# Side-chain swaps in a minibinder for a Campylobacter MerR regulator

The target was a MerR family transcriptional regulator from Campylobacter, or possibly one domain of it.

Target sequence: MAYTIIEVEKRTAISSRTLRFWASKGLFPFVETDKNGVRYFSQKDLEWALWISFYRSIGMSIEKIKEYIELSRYGVKSAKERKKMIEEQKNLIEAERLRLDETLDLLKMKMDYYDALLRQGKDIANPQDKNYKMPDPTKCRAFLRQVEKAQIHFRDEKPQQKASKKKLVKKTLQA

Starting minibinder: GPTAEELFALLDELEAQVAASRGEKDKDKLIELHRKLQLAGKAIKRSDVTGADKRKLNHFHKKIMTALFFNIEAASQQ

Folding the sequences together gives this model.
């Protein structure tokens, strides 16, 4: 049984725009196009559309999903390679979780500062406040080591975004 | 648009349907459940619900979709 993109959308609720984008990226290597440019999906292609949606939801790139689909053609012979791809994605997510936890610790330090500020009515870490106190060098060094351990560098961010993150951390430490 | 209570009720019903689909071998029935869950996800996104309720709805939706994919994978091994 063959389905048009609109019929796949009706059966899966995956938008036809998304399906056309995935097809243009080569994620449907078995979908055939007739002489009028109409794409026809098999039942297996429809099932693959569901799995592509799943792999996107766990953070796999389009290029990695394409590689995974191409490997799946070899069945059990490619199982070790496909498992390794899933393990790599799992490791990336675990590393991101650790980075987020460390970033949350830094945010908690700042939240504690504002809780104290609201109780005392003094913004002592603000260089523009009349009660400003220069940070204790010992505490500044400890905080900088904590920031370095947290590795507050977002993966695959534009260089502009990375520079902004570094400036924010430096500014926060001086406040 | 739907209220948070209506969206939770929808997800409760879909959770029951996904749980009942354990061991289901008819992939068309599993694909239909996927369609319903996708539409539910769009309804949550488009709703006026905000804050903690929207976060709870999104988390619940993801749990149900994950359970469905376990059932879909089991059907593919048959």
């Amino acid at each position: 049984m063959a389905y048009t993109i609109i019929e796949v959308e009706k059966r899966t609720a995956i938008s036809s725009r998304t399906l056309r984008f995935w097809a243009s990226k080569g994620l449907f290597p078995f979908v055939e196009t007739d002489k009028n440019g109409v794409r026809y999906f098999s039942q297996k292609d429809l099932e693959w559309a569901l799995w592509i949606s799943f792999y996107r939801s766990i953070g796999m790139s389009i290029e990695k999903i394409k590689e995974y689909i191409e490997l799946s053609r070899y069945g059990v012979k490619s199982a070790k390679e496909r498992k390794k791809m899933i393990e790599e994605q799992k490791n990336l997510i675990e590393a991101e979780r650790l980075r987020l936890d460390e970033t949350l610790d830094l945010l908690k330090m700042k939240m504690d500062y504002y809780d104290a500020l609201l109780r005392q009515g003094k913004d002592i870490a603000n260089p523009q406040d009349k009660n400003y106190k220069m940070p204790d060098p010992t505490k500044c060094r400890a905080f900088l080591r904590q920031v370095e351990k947290a590795q507050i560098h977002f993966r695959d961010e534009k260089p502009q975004q990375k520079a902004s993150k570094k400036k924010l951390v430096k500014k926060t430490l001086q406040a | 648009g739907p209220t948070a209570e209506e969206l939770f009720a929808l997800l409760d019903e879909l959770e029951a349907q996904v749980a009942a689909s354990r061991g289901e071998k008819d992939k068309d029935k599993l694909i239909e459940l996927h369609r319903k869950l996708q539409l539910a996800g769009k309804a949550i996104k488009r709703s006026d619900v905000t804050g903690a309720d929207k976060r709870k709805l999104n988390h619940f939706h993801k749990k149900i979709m994950t359970a469905l994919f376990f059932n879909i994978e089991a059907a593919s091994q048959q």

All structures and binding effects described here were inferred by computation, not observed in experiments.

## Variant 1: K27R, Q38R and I72F

On the binder's second helix, Lys27 formed a salt bridge with target Glu47, and Gln38 rested against target Ala13. On its third helix, Ile72 touched target Trp51. Together, K27R, Q38R and I72F were predicted to benefit binding relative to the starting design.

Arg27 kept the salt bridge and also packed against Glu47. Arg38 hydrogen-bonded to the Ala13 backbone and reached target Ile14, while Phe72 settled against target Leu50. The larger side chains may have covered the surface better, though no single swap could be credited. This variant became the parent sequence, the best design so far and the base for further swaps.

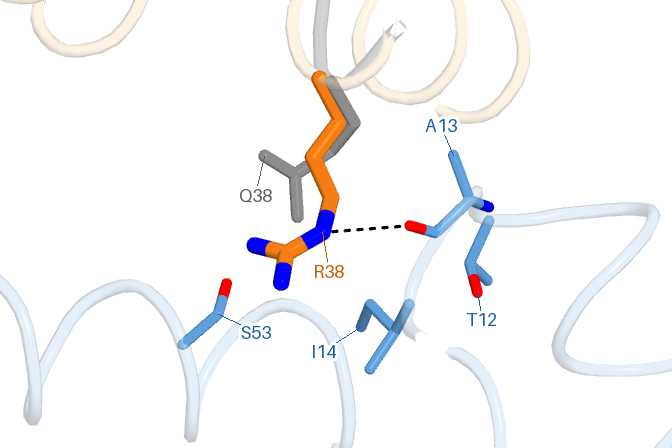
Q38R near target Thr12, Ala13, Ile14 and Ser53, with the old side chain in gray, the new one in orange and target residues in blue. In every panel, a dashed line is a polar contact in that particular model; the text follows the consensus of the predictions, so the two can differ.

## Variant 2: L68F

Leu68, on the binder's third helix, had no steady contact with the target. L68F was expected to strengthen the complex.

Phe68 made no steady contact in this model either, so the contacts did not explain the gain. The swap joined the parent sequence.

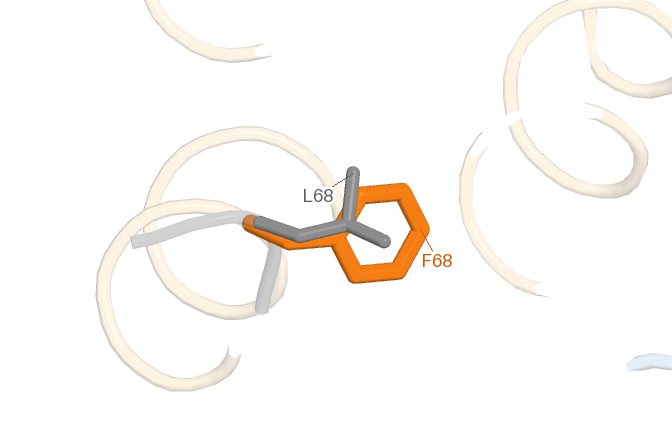
L68F, with no target residue close enough to draw.

## Variant 3: I31Q

Ile31, on the binder's second helix, sat against target Leu46. In the prediction, I31Q weakened binding sharply.

Gln31 hydrogen-bonded to target Gln43 instead. A polar amide was probably a poor substitute for a compact hydrophobic side chain here, even with a partner available. Ile31 stayed.

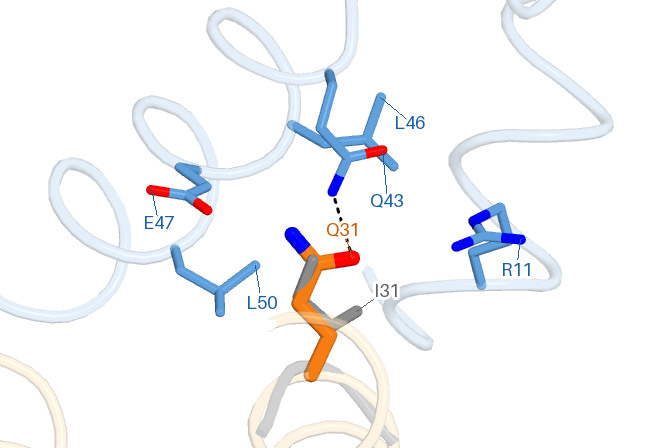
I31Q with target Arg11, Gln43, Leu46, Glu47 and Leu50.

## Variant 4: I31K, F69R and E73L

Binder Ile31 touched target Leu46. On the third helix, Phe69 lay against target Leu50, Trp51 and Phe54, and Glu73 against Trp51. With I31K, F69R and E73L, the modelled association seemed to deteriorate severely.

The binder could not be placed reliably, leaving its contacts unknown. Putting positive charges against hydrophobic surfaces was a plausible cause, but the effects could not be separated. None of the swaps was kept.

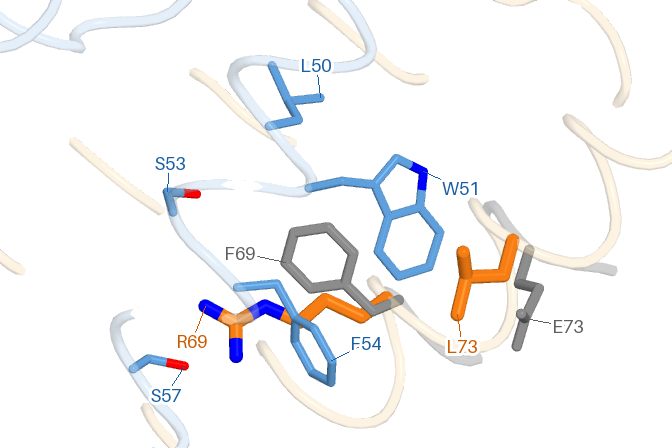
F69R and E73L, laid onto the earlier design's pose, near target Leu50, Trp51 and Phe54.

## Variant 5: F69I

Binder Phe69, which spanned target Leu50, Trp51 and Phe54, was now changed alone. The F69I mutation greatly compromised predicted affinity.

Ile69 still touched Trp51 and Phe54 but lost Leu50, while binder Arg38 gained a hydrogen bond to target Ser53. Although hydrophobic, isoleucine probably could not cover this patch as a flat ring did. The parent sequence kept Phe69.

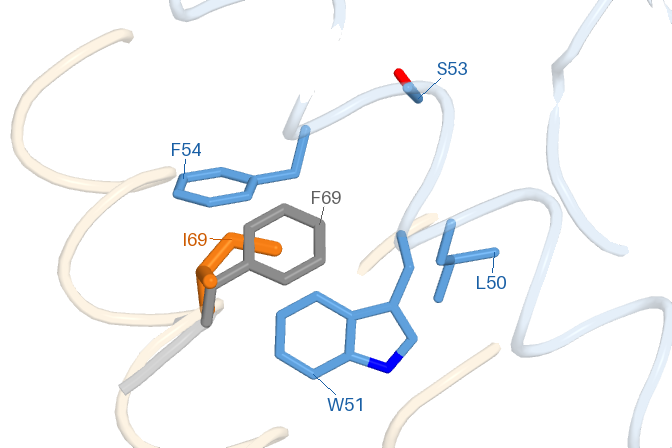
F69I beside target Leu50, Trp51, Ser53 and Phe54.

## Variant 6: R27Y

Binder Arg27 lay along target Glu47 and formed a salt bridge with it. Relative to the parent sequence, R27Y was predicted to be detrimental to binding.

Tyr27 still touched Glu47, but the salt bridge was gone and the binder shifted on the target. The shift suggested that the rigid ring fitted poorly, which may have mattered more than the lost charge. The swap was dropped.

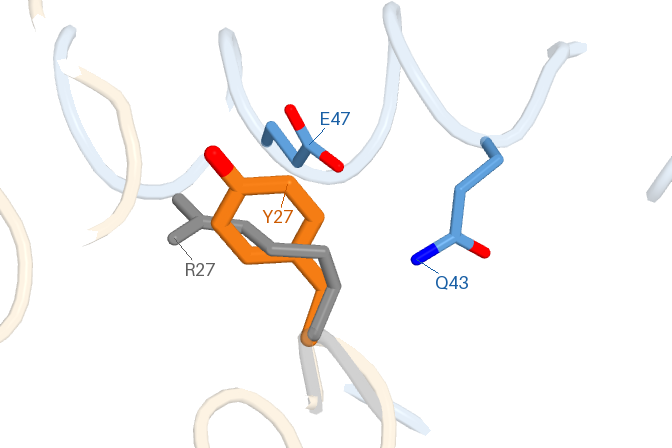
R27Y near target Gln43 and Glu47, with the old binder laid onto the new pose.

## Variant 7: I31W

Binder Ile31, the partner of target Leu46, became tryptophan. I31W was expected to weaken the complex substantially.

Trp31 touched target Arg11, Gln43 and Glu47 as well as Leu46. Wider contact need not mean a better fit, and the large ring may have crowded these polar neighbours. Ile31 was retained.

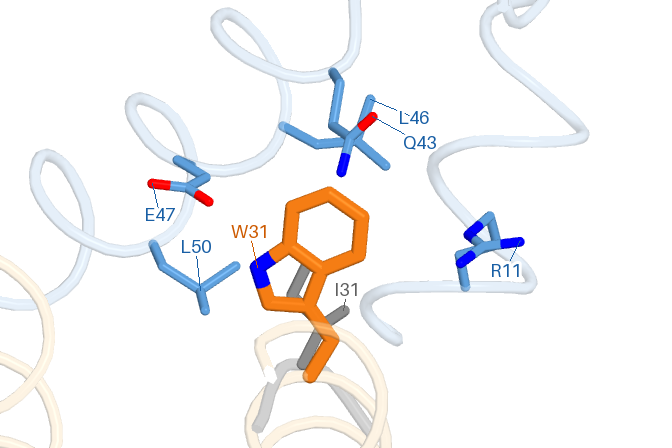
I31W among target Arg11, Gln43, Leu46, Glu47 and Leu50.

## Variant 8: I31L, R35I and E73F

Binder Ile31 met target Leu46, Arg35 lay across target Arg11, Thr12 and Ala13, and Glu73 touched target Trp51. Together, I31L, R35I and E73F greatly weakened computed binding.

Leu31 moved to target Leu50, Ile35 no longer reached Ala13, and Phe73 added target Phe54. Binder His34 gained a hydrogen bond to the Thr12 backbone, but binder Leu39 and Lys42 lost Ala13, and Phe69 lost Trp51. The combination apparently disturbed the fit of both helices, and it was discarded.

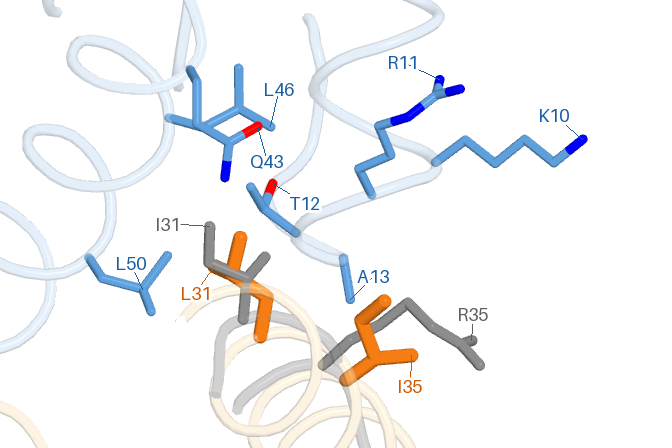
R35I and I31L near target Arg11, Thr12, Ala13, Leu46 and Leu50.

## Variant 9: K42Y

Lys42, on the binder's second helix, hydrogen-bonded to the backbone of Ala13 in a target loop. With K42Y, the predicted association seemed to hold.

Tyr42 kept a hydrogen bond to that backbone and also leaned on Ala13, suggesting that either side chain could serve as a donor. With no clear gain, Lys42 stayed.

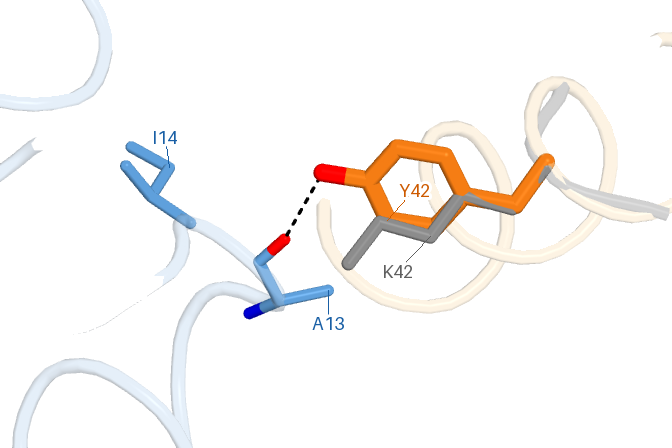
K42Y next to target Ala13 and Ile14.

## Variant 10: R27L

Binder Arg27, with its packing and salt bridge at target Glu47, became leucine. The R27L mutation spared predicted affinity.

Leu27 kept only the packing. Binder Asp28 gained a hydrogen bond to target Gln43, and binder Ile31 lost touch with target Leu46. Neither the salt bridge nor that Leu46 contact seemed indispensable, though the new bond may have compensated. The parent sequence was unchanged.

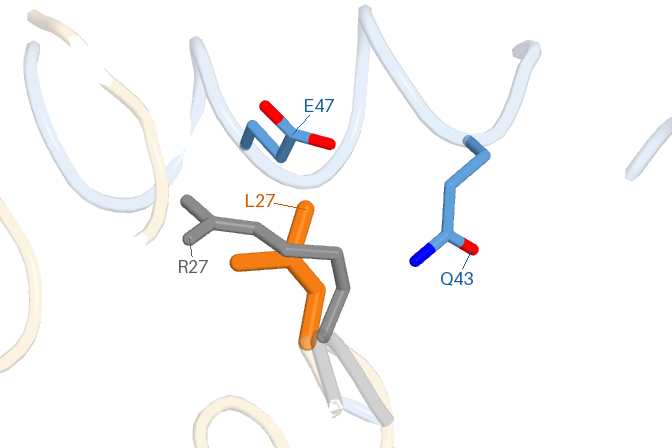
R27L beside target Gln43 and Glu47.

## Variant 11: H34F

In the parent sequence, His34 on the second helix rested against target Leu50. H34F was predicted to be beneficial for binding.

Phe34 kept Leu50 and added target Thr12 and Ile14. A nonpolar ring probably suited this largely hydrophobic spot better than the polar imidazole of histidine. The swap was carried into the parent sequence.

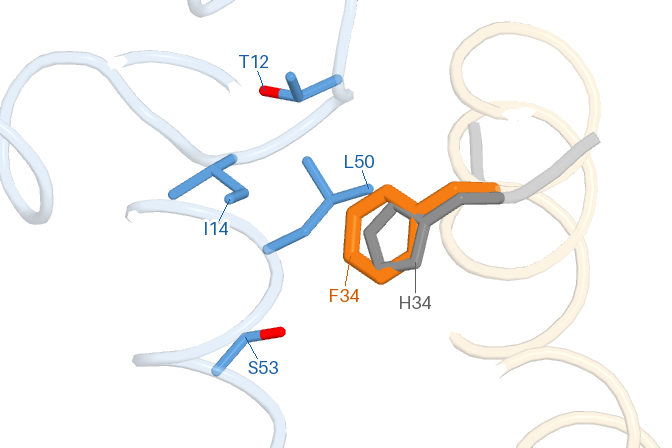
H34F with target Thr12, Ile14, Leu50 and Ser53.

## Variant 12: R35W, L39M and F69W

Binder Arg35 lay across target Arg11, Thr12 and Ala13, Leu39 touched Ala13, and Phe69 covered target Leu50, Trp51 and Phe54. R35W, L39M and F69W were expected to weaken the complex considerably.

Trp35 and Met39 kept the old contacts, and Trp35 added a hydrogen bond to the backbone of target Lys10. Trp69, however, lost Trp51. Binder Phe68 and Phe72 also lost contacts they had by then acquired, with target Leu50 and Glu47 respectively. Extra bulk may have unsettled the third helix's packing, though no single swap could be blamed. All were dropped.

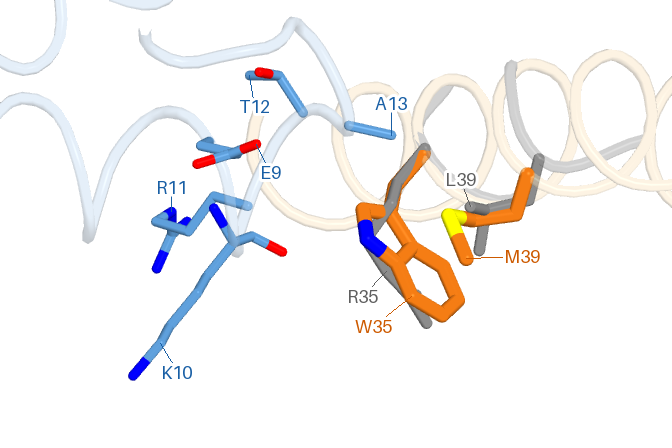
R35W and L39M near target Lys10, Arg11, Thr12 and Ala13.

## Variant 13: A9E

Ala9, on the binder's first helix, made no lasting contact with the target. A9E left modelled binding essentially unchanged.

The binder's pose shifted, but Glu9 found no steady partner, which may be why the added charge mattered little. The swap was not kept.

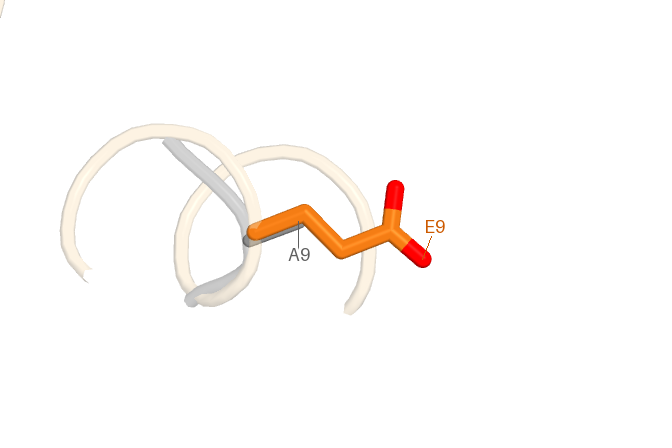
A9E, with no target residue near enough to show.

## Variant 14: F34Q

Binder Phe34 nestled against target Thr12, Ile14 and Leu50. With F34Q, the computed association seemed to deteriorate.

Gln34 reached only Leu50. Binder Phe68 lost Leu50, and binder Arg38 traded its hydrogen bond to the target's Ala13 backbone for one to Ser53. Like histidine, glutamine was probably too polar for this spot. Phe34 stayed.

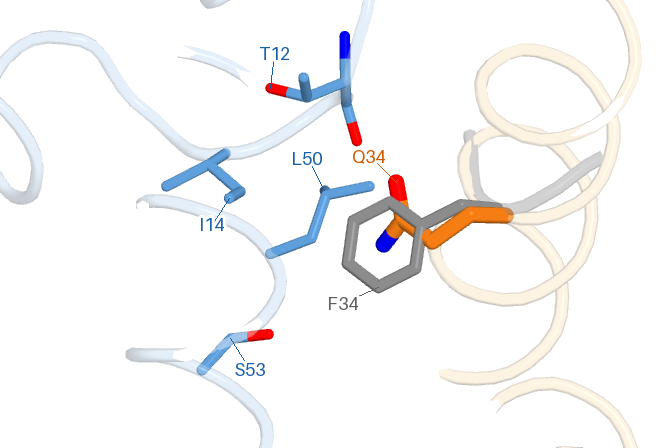
F34Q near target Thr12, Ile14, Leu50 and Ser53.

## Variant 15: Q17L

Gln17, on the binder's first helix, had no consistent target partner. The Q17L mutation was predicted to spare affinity.

Leu17 had no partner either, so its hydrophobic surface presumably added nothing to the interface. The parent sequence kept Gln17.

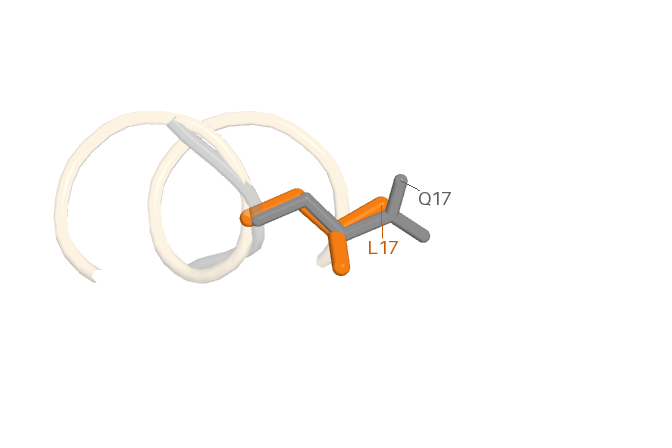
Q17L, with no target residue within drawing range.

## Variant 16: F8W

Binder Phe8, also on the first helix, did not steadily touch the target. Relative to the parent sequence, F8W was predicted to be neutral for binding.

Trp8 likewise made no steady contact, probably because it lay too far from the target. The swap was not adopted.

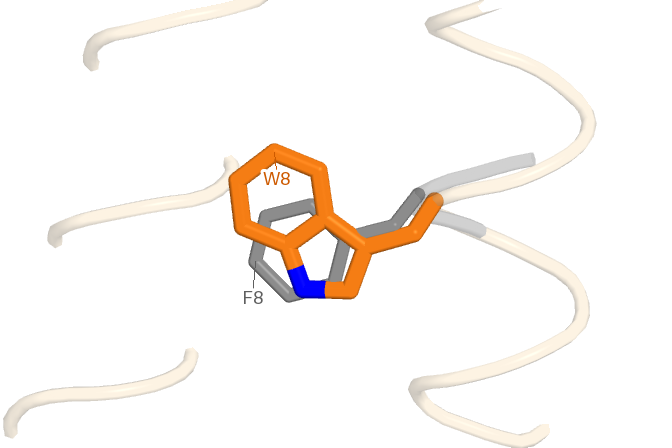
F8W, with no target residue close enough to appear.

## What the predictions favor for this target

The best design was variant 11, carrying K27R, H34F, Q38R, L68F and I72F. It was predicted to bind far better than the start, with a confidently modelled interface.

Final minibinder: GPTAEELFALLDELEAQVAASRGEKDRDKLIELFRKLRLAGKAIKRSDVTGADKRKLNHFHKKIMTAFFFNFEAASQQ

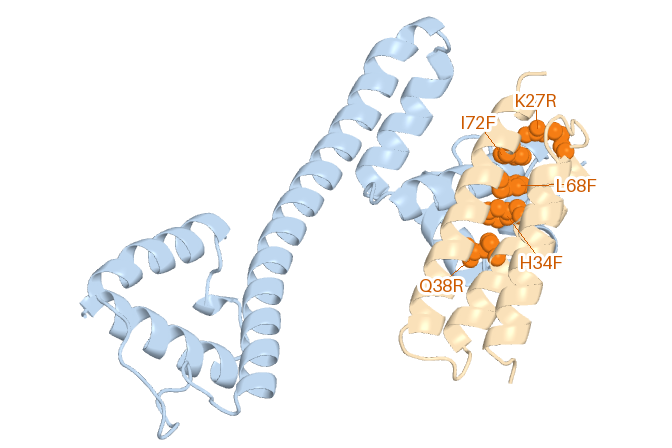
The final complex, with the target in pale blue, the binder in pale orange and side chains that differ from the start as orange spheres.

The predictions favor well-fitted hydrophobic side chains on the binder's second and third helices. That means a compact isoleucine at 31 beside target Leu46, phenylalanine at 34 against target Thr12, Ile14 and Leu50, and phenylalanine at 69 across target Leu50, Trp51 and Phe54. Binder Phe68 and Phe72 also met Leu50 in the final model, although Phe72 was never tested alone.

Around this core, the favored design holds the target's Ala13 loop through backbone hydrogen bonds from Arg38 and Lys42 and packing from Arg35 and Leu39. Binder Arg27 and Asp28 pair with target Glu47 and Arg11 respectively, and binder Glu73 touches target Trp51. The predictions tolerate leucine at 27 and tyrosine at 42.

They argue against glutamine or tryptophan at 31, polar side chains at 34, isoleucine at 69 and tyrosine at 27. The swaps tried on the first helix offered no predicted gain.